The target is the bacterial small ribosomal subunit protein bS16.

Target sequence: MAVKIRLARHGAKGKPFYRIVVADARSPRDGKFIDRVGTYDPRKEPSEIKVDAEKAREWLRKGAQPTDQVRNLLRISGVLEEQKG

Starting nanobody, numbered sequentially along the chain: EVQLVESGGGLVQPGGSLRLSCAASGRPLSDLHTAWFRQAPGQEREFVAGIRARSGSPLYADSVRGRFTNSRDNSKNTLYLQMNSLRAEDTAVYYCAALVIRRSSGGTVVIFPFYWGQGTLVTVSS

A model of the two together, with the target as the first chain:
């Protein structure tokens, strides 16, 4: 069973709010998820991303696969340990 | 307090090249994590390329690796995105973004204010 870390849209129509979630890869993007590791609030000025770094690292250690978007956001921010040479 | 202005977008043929610029003000780019994002019609914004503030190390989305080169000129406080071997799927509005990293007290939660530019349109078409 593949487990992904991905963005999921939440919030009311016209009031977008996003969660960074851990979900089964077969689950709909905005459907059920196993855990939440962060949020993205585009309505804040400036826009705001929150990440629970410890929780995100633990899921990655357990083999969860971030989408390219999530992986690069966490890497550019420095939240994830970088092991590439 | 950080302002970002993109330029350099336009119409280009498949296989062609284009260079985008992002002029920043308010803070030195060397103090910011920076990135390019893009958004095609009907899609969410997606990460394209980034530069970490301190190391200056570039990061690339898998879809652009080898074709795009991300760089910055700290003396001009400007980011550049050199786009080569352009394809139709590269058509999008390209946004420059800057990240300020803060940690909340007493926890592992990291908070990232994002500043966005207005965008510059790149169209790849025959």

All structures and outcomes here are computed predictions, and none has been tested experimentally.

## Mutant 1: R52->W

Binder R52 lies in CDR2 and has no assignable contacts, because the starting design has no reliable placement on the target. With tryptophan, predicted affinity falls. The placement stays uncertain, so contacts cannot explain the loss. The starting design remains the running best.

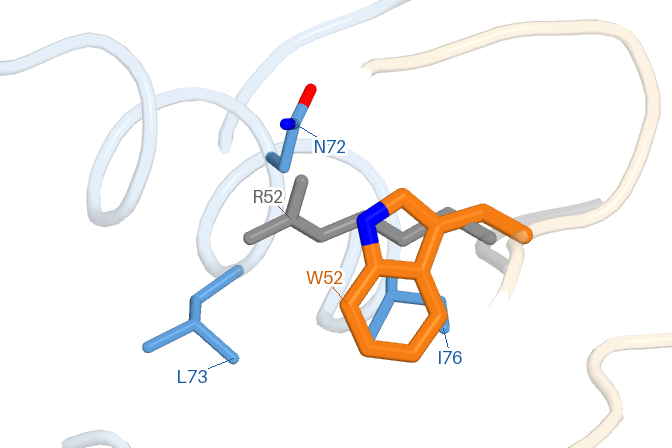
R52->W near target N72, L73 and I76, with the old binder laid onto the new pose; the old side chain is gray, the new one orange and the target's residues blue. Only one of the repeated predictions is pictured each time, with dashes for its possible hydrogen bonds; the text follows the consensus of the predictions, so the two can differ.

## Mutant 2: G50->N/T108->I

Binder G50 in CDR2 and T108 in CDR3 likewise have no known partners. The modelled interaction gets weaker, and the pair is dropped. No dependable pose emerges to show which mutation is responsible.

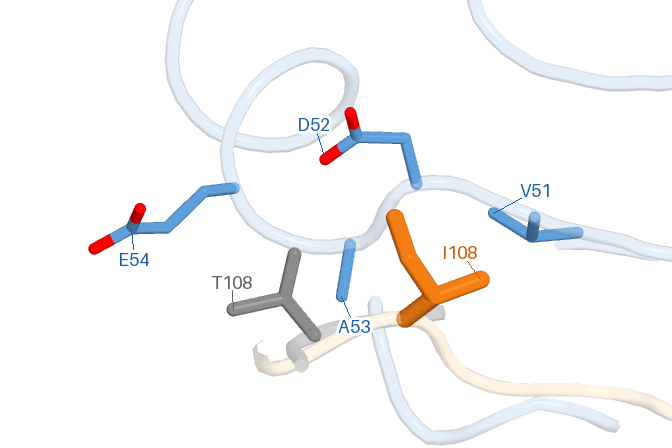
T108->I beside target V51, D52, A53 and E54.

## Mutant 3: G50->E/T108->H

The same two unplaced binder residues now become an acid and a histidine. Predicted binding is reduced. The binder's position is still unresolved, leaving no structural explanation, and neither mutation is kept.

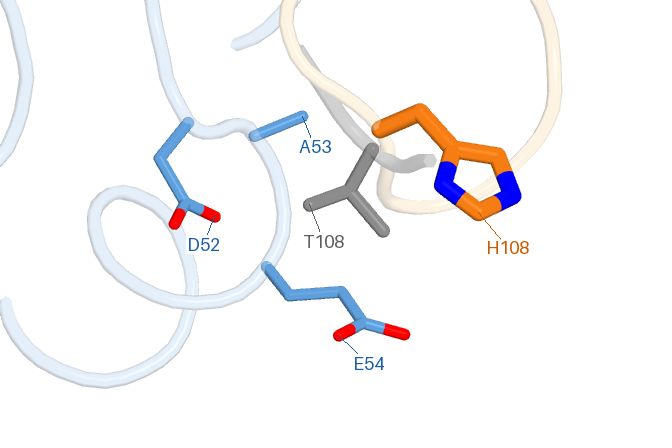
T108->H beside target D52, A53 and E54.

## Mutant 4: G50->I

Binder G50, with no established contact, changes alone to a branched hydrophobic residue. Predicted binding is essentially unchanged. I50 grazes target I76, apparently too lightly to matter, and the starting design stays.

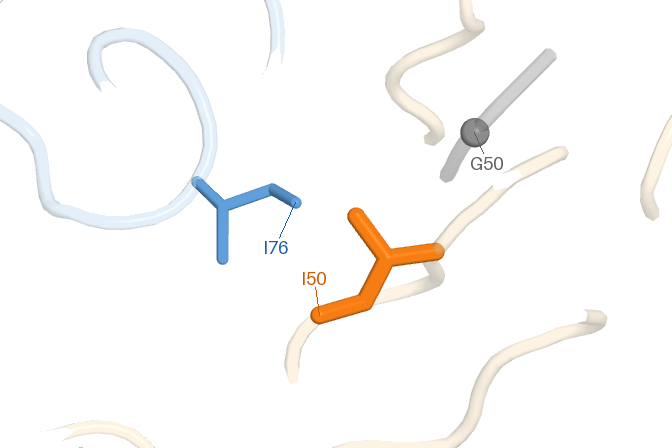
G50->I near target I76.

## Mutant 5: P113->Y

Binder P113 sits in CDR3, also without a defined partner. Predicted affinity rises, and this mutant becomes the running best.

The binder now has a defined pose, with Y113 resting against target P46 and E48. Its neighbours F112 and F114 form backbone hydrogen bonds with the target strand at I49 and S47. Proline restricts backbone geometry, so removing it may be what lets CDR3 lie along that strand.

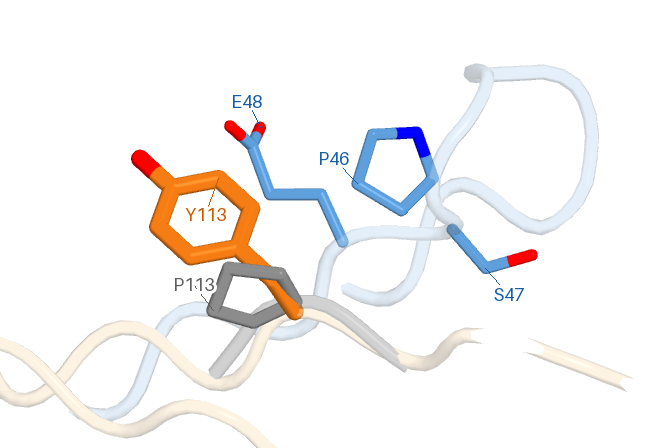
P113->Y beside target P46, S47 and E48.

## Mutant 6: S55->R/F112->E/F114->T

Binder S55 in CDR2 only brushes target E82. Besides their backbone bonds, binder F112 lies against target I49, V51 and S77, and F114 against S47, I49 and L73.

Predicted affinity falls sharply, and the mutant is discarded. The defined pose is lost. Putting a charge and a small polar group on a largely hydrophobic patch is the likely cause, although the three mutations are not separated.

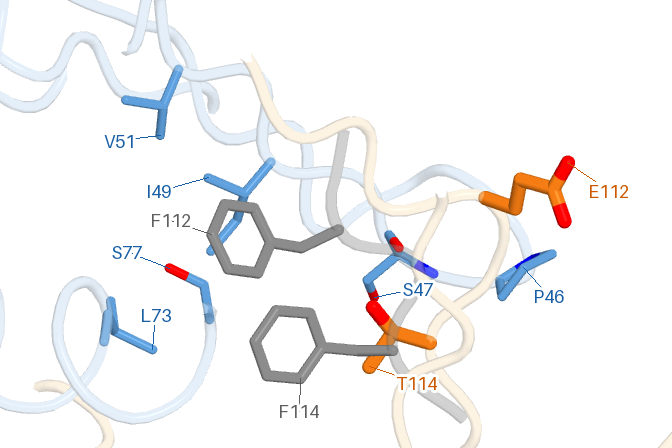
F112->E/F114->T with target P46, S47, I49, V51, L73 and S77, the mutant laid onto the earlier design's pose.

## Mutant 7: H33->S/Y113->D

Binder H33 in CDR1 touches target I76 and hydrogen-bonds to its backbone, while Y113 covers target P46 and E48. The modelled interaction gets stronger, and both mutations join the running best.

S33 keeps both interactions with I76. D113 still touches P46 but puts a negative charge near target E48, which gains a salt bridge to binder R102. That bridge may offset the repulsion. Neither mutation can be credited alone, but position 113 evidently needs no aromatic ring.

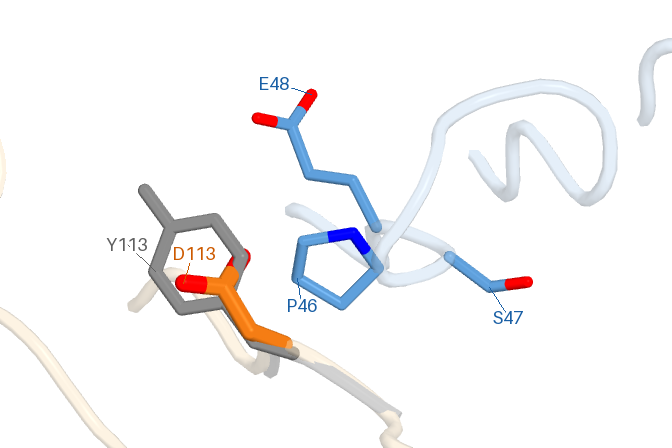
Y113->D beside target P46, S47 and E48.

## Mutant 8: S57->L

Binder S57 in CDR2 hydrogen-bonds to target E82, a loop residue. Leucine leaves predicted binding about the same and is not adopted. It leans on E82 instead, suggesting that the hydrogen bond is replaceable.

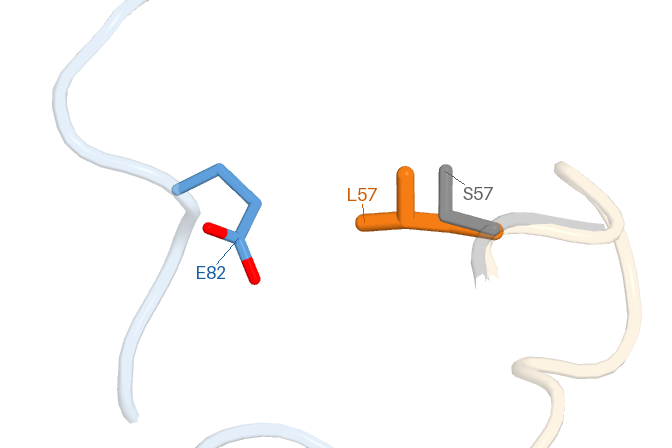
S57->L beside target E82.

## Mutant 9: S55->N/V109->T

In the running best, binder S55 also hydrogen-bonds to target E82, and V109 in CDR3 touches target D52. Predicted affinity holds level, so neither mutation is kept.

N55 has no lasting contact, and T109 only skims target K50, V51 and D52. Binder T108 gains a hydrogen bond to D52 and framework F37 reaches target L73, perhaps compensating.

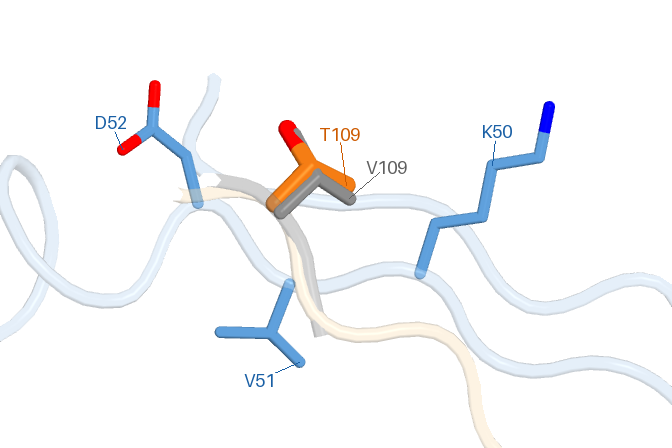
V109->T beside target K50, V51 and D52.

## Mutant 10: I101->V

Binder I101 in CDR3 makes marginal contact with target S77. Predicted binding is unchanged, and isoleucine stays. The shorter valine has no consistent partner, so that contact probably contributes little.

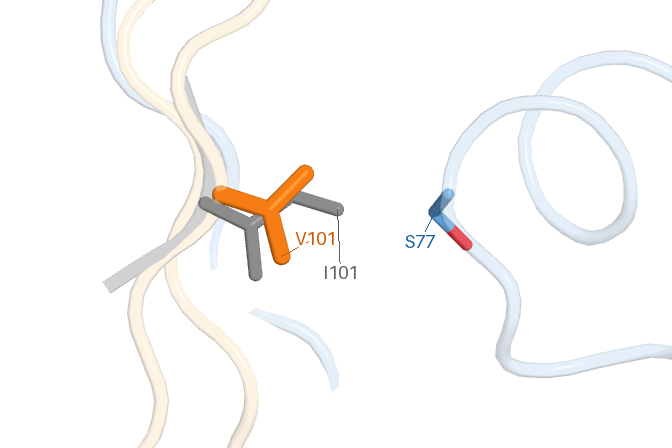
I101->V near target S77.

## Mutant 11: T108->R

Binder T108 makes a backbone hydrogen bond with target A53, where a helix begins. With arginine, the modelled interaction is about as strong as before, and the running best stands.

R108 keeps that bond and adds salt bridges to target D52 and E54, while binder F37 meets target L73. Surface salt bridges compete with water, which may explain why they bring no gain.

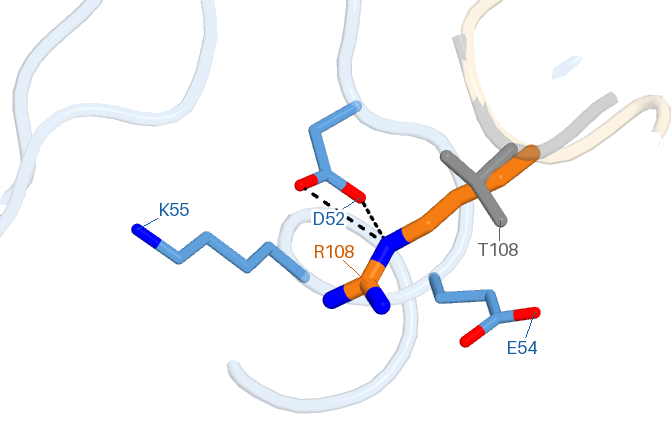
T108->R beside target D52, E54 and K55.

## Mutant 12: S57->A/F112->Y/Y115->N

Binder S57 bonds to target E82, F112 pairs with target I49 and lies against I49, V51 and S77, and Y115 in CDR3 touches target P46. Predicted binding is reduced, and all three mutations are dropped.

The pose shifts. A57 and N115 lose steady contact, and Y112 moves to target P46 and E48. Backbone bonds to target A53 and V51 pass from binder T108 and V110 to G107 and V109, and the salt bridge from binder R102 to target E48 disappears. CDR3 has slipped along the strand, possibly because tyrosine's hydroxyl suits the hydrophobic site poorly, though the other mutations may contribute.

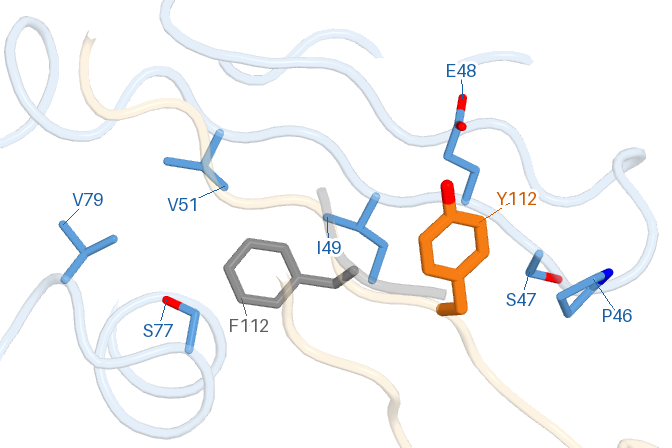
F112->Y with target P46, S47, E48, I49, V51, S77 and V79.

## Mutant 13: F114->Q

Binder F114 bonds to the backbone of target S47 and rests on S47 and I49. Predicted affinity falls, so phenylalanine stays.

Q114 still touches S47 but loses both the backbone bond and I49. A salt bridge from binder framework E44 to target R29 also goes. This single mutation suggests that a hydrophobic side chain at 114 helps hold the strand pairing in place.

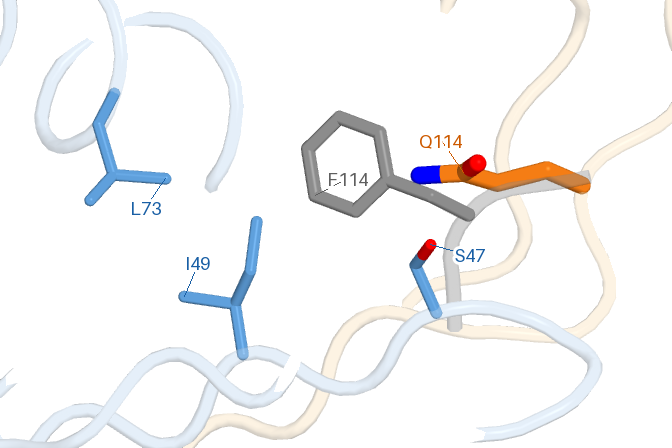
F114->Q beside target S47, I49 and L73.

## Mutant 14: S33->N/I101->P/T108->N

Binder S33 touches and hydrogen-bonds to target I76, I101 grazes target S77, and T108 pairs with target A53. Predicted binding hardly moves, and the mutant is not carried forward.

N33 preserves the interactions with I76, P101 has no steady partner, and N108 keeps its backbone bond while adding a hydrogen bond to target E54. Binder F37 and V110 gain contact with target L73 and V51, and binder D113 is no longer close to target E48. These positions seem tolerant, although opposing effects could cancel.

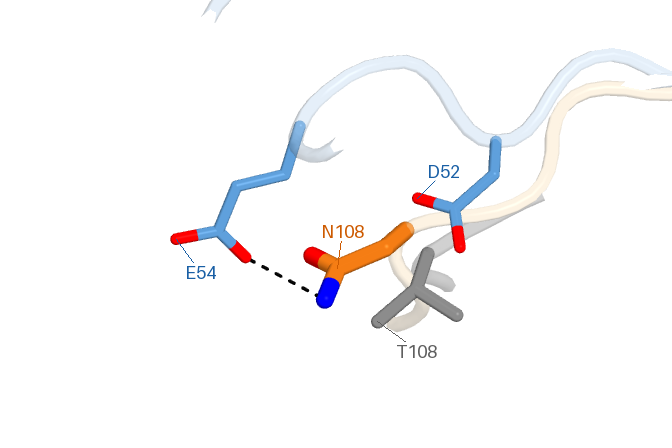
T108->N beside target D52 and E54.

## Mutant 15: T108->R/D113->S

Binder T108 pairs with target A53, and D113 touches target P46 close to the like-charged E48. Predicted affinity is unchanged, as is the running best.

R108 retains the backbone bond and forms a salt bridge with target D52. S113 keeps P46 without the repulsion, but binder R103 now approaches the like-charged target R57. Since T108->R alone is also neutral, the charge at 113 probably matters little.

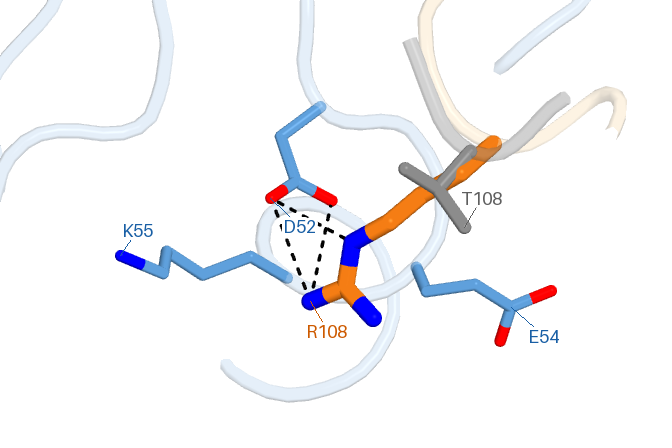
T108->R beside target D52, E54 and K55.

## Mutant 16: S55->G

This mutation removes the binder serine that hydrogen-bonds to target E82. The modelled interaction is comparable, and glycine is not adopted. G55 makes no lasting contact, but the backbone of binder S57 bonds to E82 and binder F37 touches target L73. As with asparagine, the bond from position 55 appears dispensable.

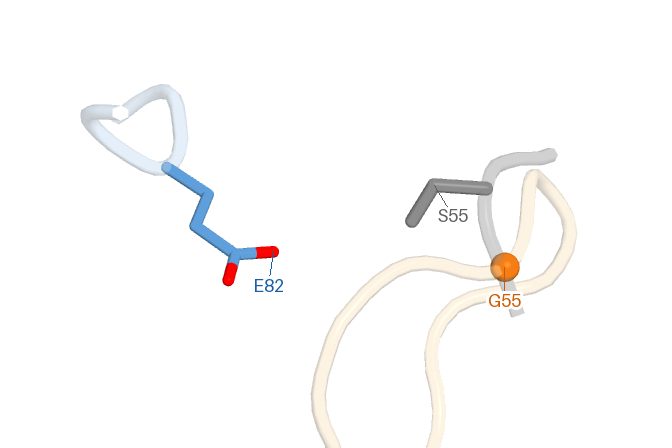
S55->G near target E82.

## Mutant 17: I111->T/F112->I/F114->M

Binder I111 in CDR3 lies across target E48 and K50. F112 contacts target I49, V51 and S77, and F114 contacts S47 and I49, each with its backbone bond. Predicted binding is improved, making this the running best.

T111 keeps the same partners. I112 and M114 preserve the backbone bonds and their contact with I49, although position 112 loses target V51 and binder R102 loses its salt bridge. Threonine may suit its charged neighbours better, while the other two stay hydrophobic and threonine and isoleucine both favor strands. The contacts do not reveal which mutation supplies the gain.

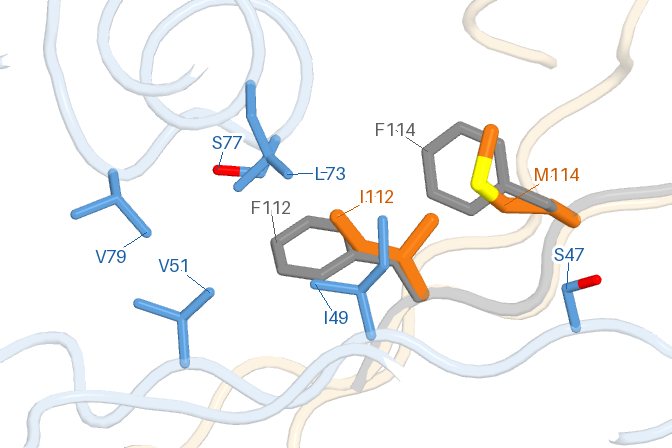
F112->I/F114->M with target S47, I49, V51, L73, S77 and V79.

## Mutant 18: L59->F/I101->L

Binder L59 in CDR2 rests on R75 and I76 of a target helix, and I101 now sits against target S77. The modelled interaction gets weaker, and both mutations are rejected.

F59 additionally reaches target N72, while L101 only brushes S77. Binder V110 loses target V79, although the salt bridge from binder R102 to target E48 returns. The larger ring may disturb nearby packing, but its effect cannot be separated from that of L101.

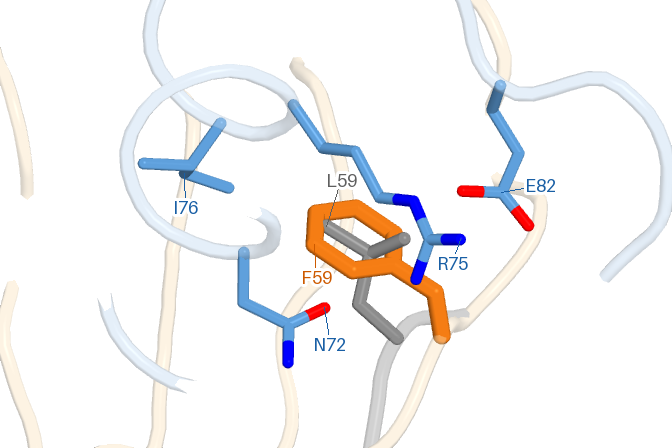
L59->F beside target N72, R75, I76 and E82.

## What this target wants

The best design overall is mutant 17, which differs from the start by H33->S/I111->T/F112->I/P113->D/F114->M. Its predicted binding is greatly improved, and its modelled interface is moderately confident.

Final sequence: EVQLVESGGGLVQPGGSLRLSCAASGRPLSDLSTAWFRQAPGQEREFVAGIRARSGSPLYADSVRGRFTNSRDNSKNTLYLQMNSLRAEDTAVYYCAALVIRRSSGGTVVTIDMYWGQGTLVTVSS

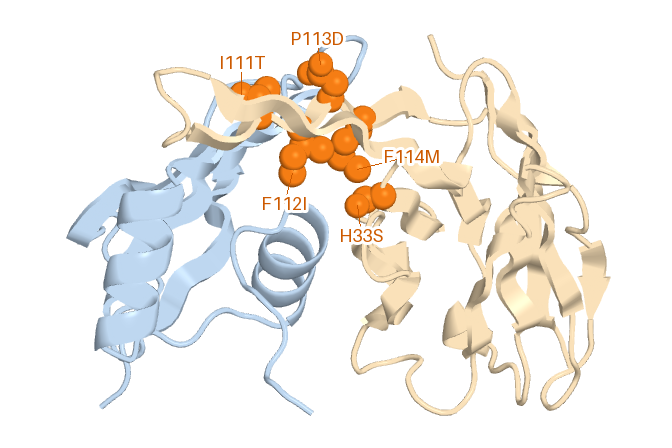
The final complex, with the target pale blue, the binder pale orange and the side chains that differ from the start as orange spheres.

The predictions favor a CDR3 that runs along the target's strand, with binder positions 108, 110, 112 and 114 making backbone bonds to target A53, V51, I49 and S47. Hydrophobic side chains at 112 and 114 cover target I49, and they need not be aromatic. Binder 111 and 113 face target K50, E48 and P46 and accept polar residues.

A second contact area centres on target I76, surrounded by binder S33, R52, L59 and L99. Binder 33 accepts several hydrogen-bonding side chains, while the predictions favor retaining R52 and L59, though each is probed only once and L59 never alone.

The predictions argue against proline at binder 113 and against polar or charged replacements at 112 and 114, with the clearest evidence at 114. Extra side-chain bonds to target D52 and E54 bring no predicted gain, and those to E82 appear expendable.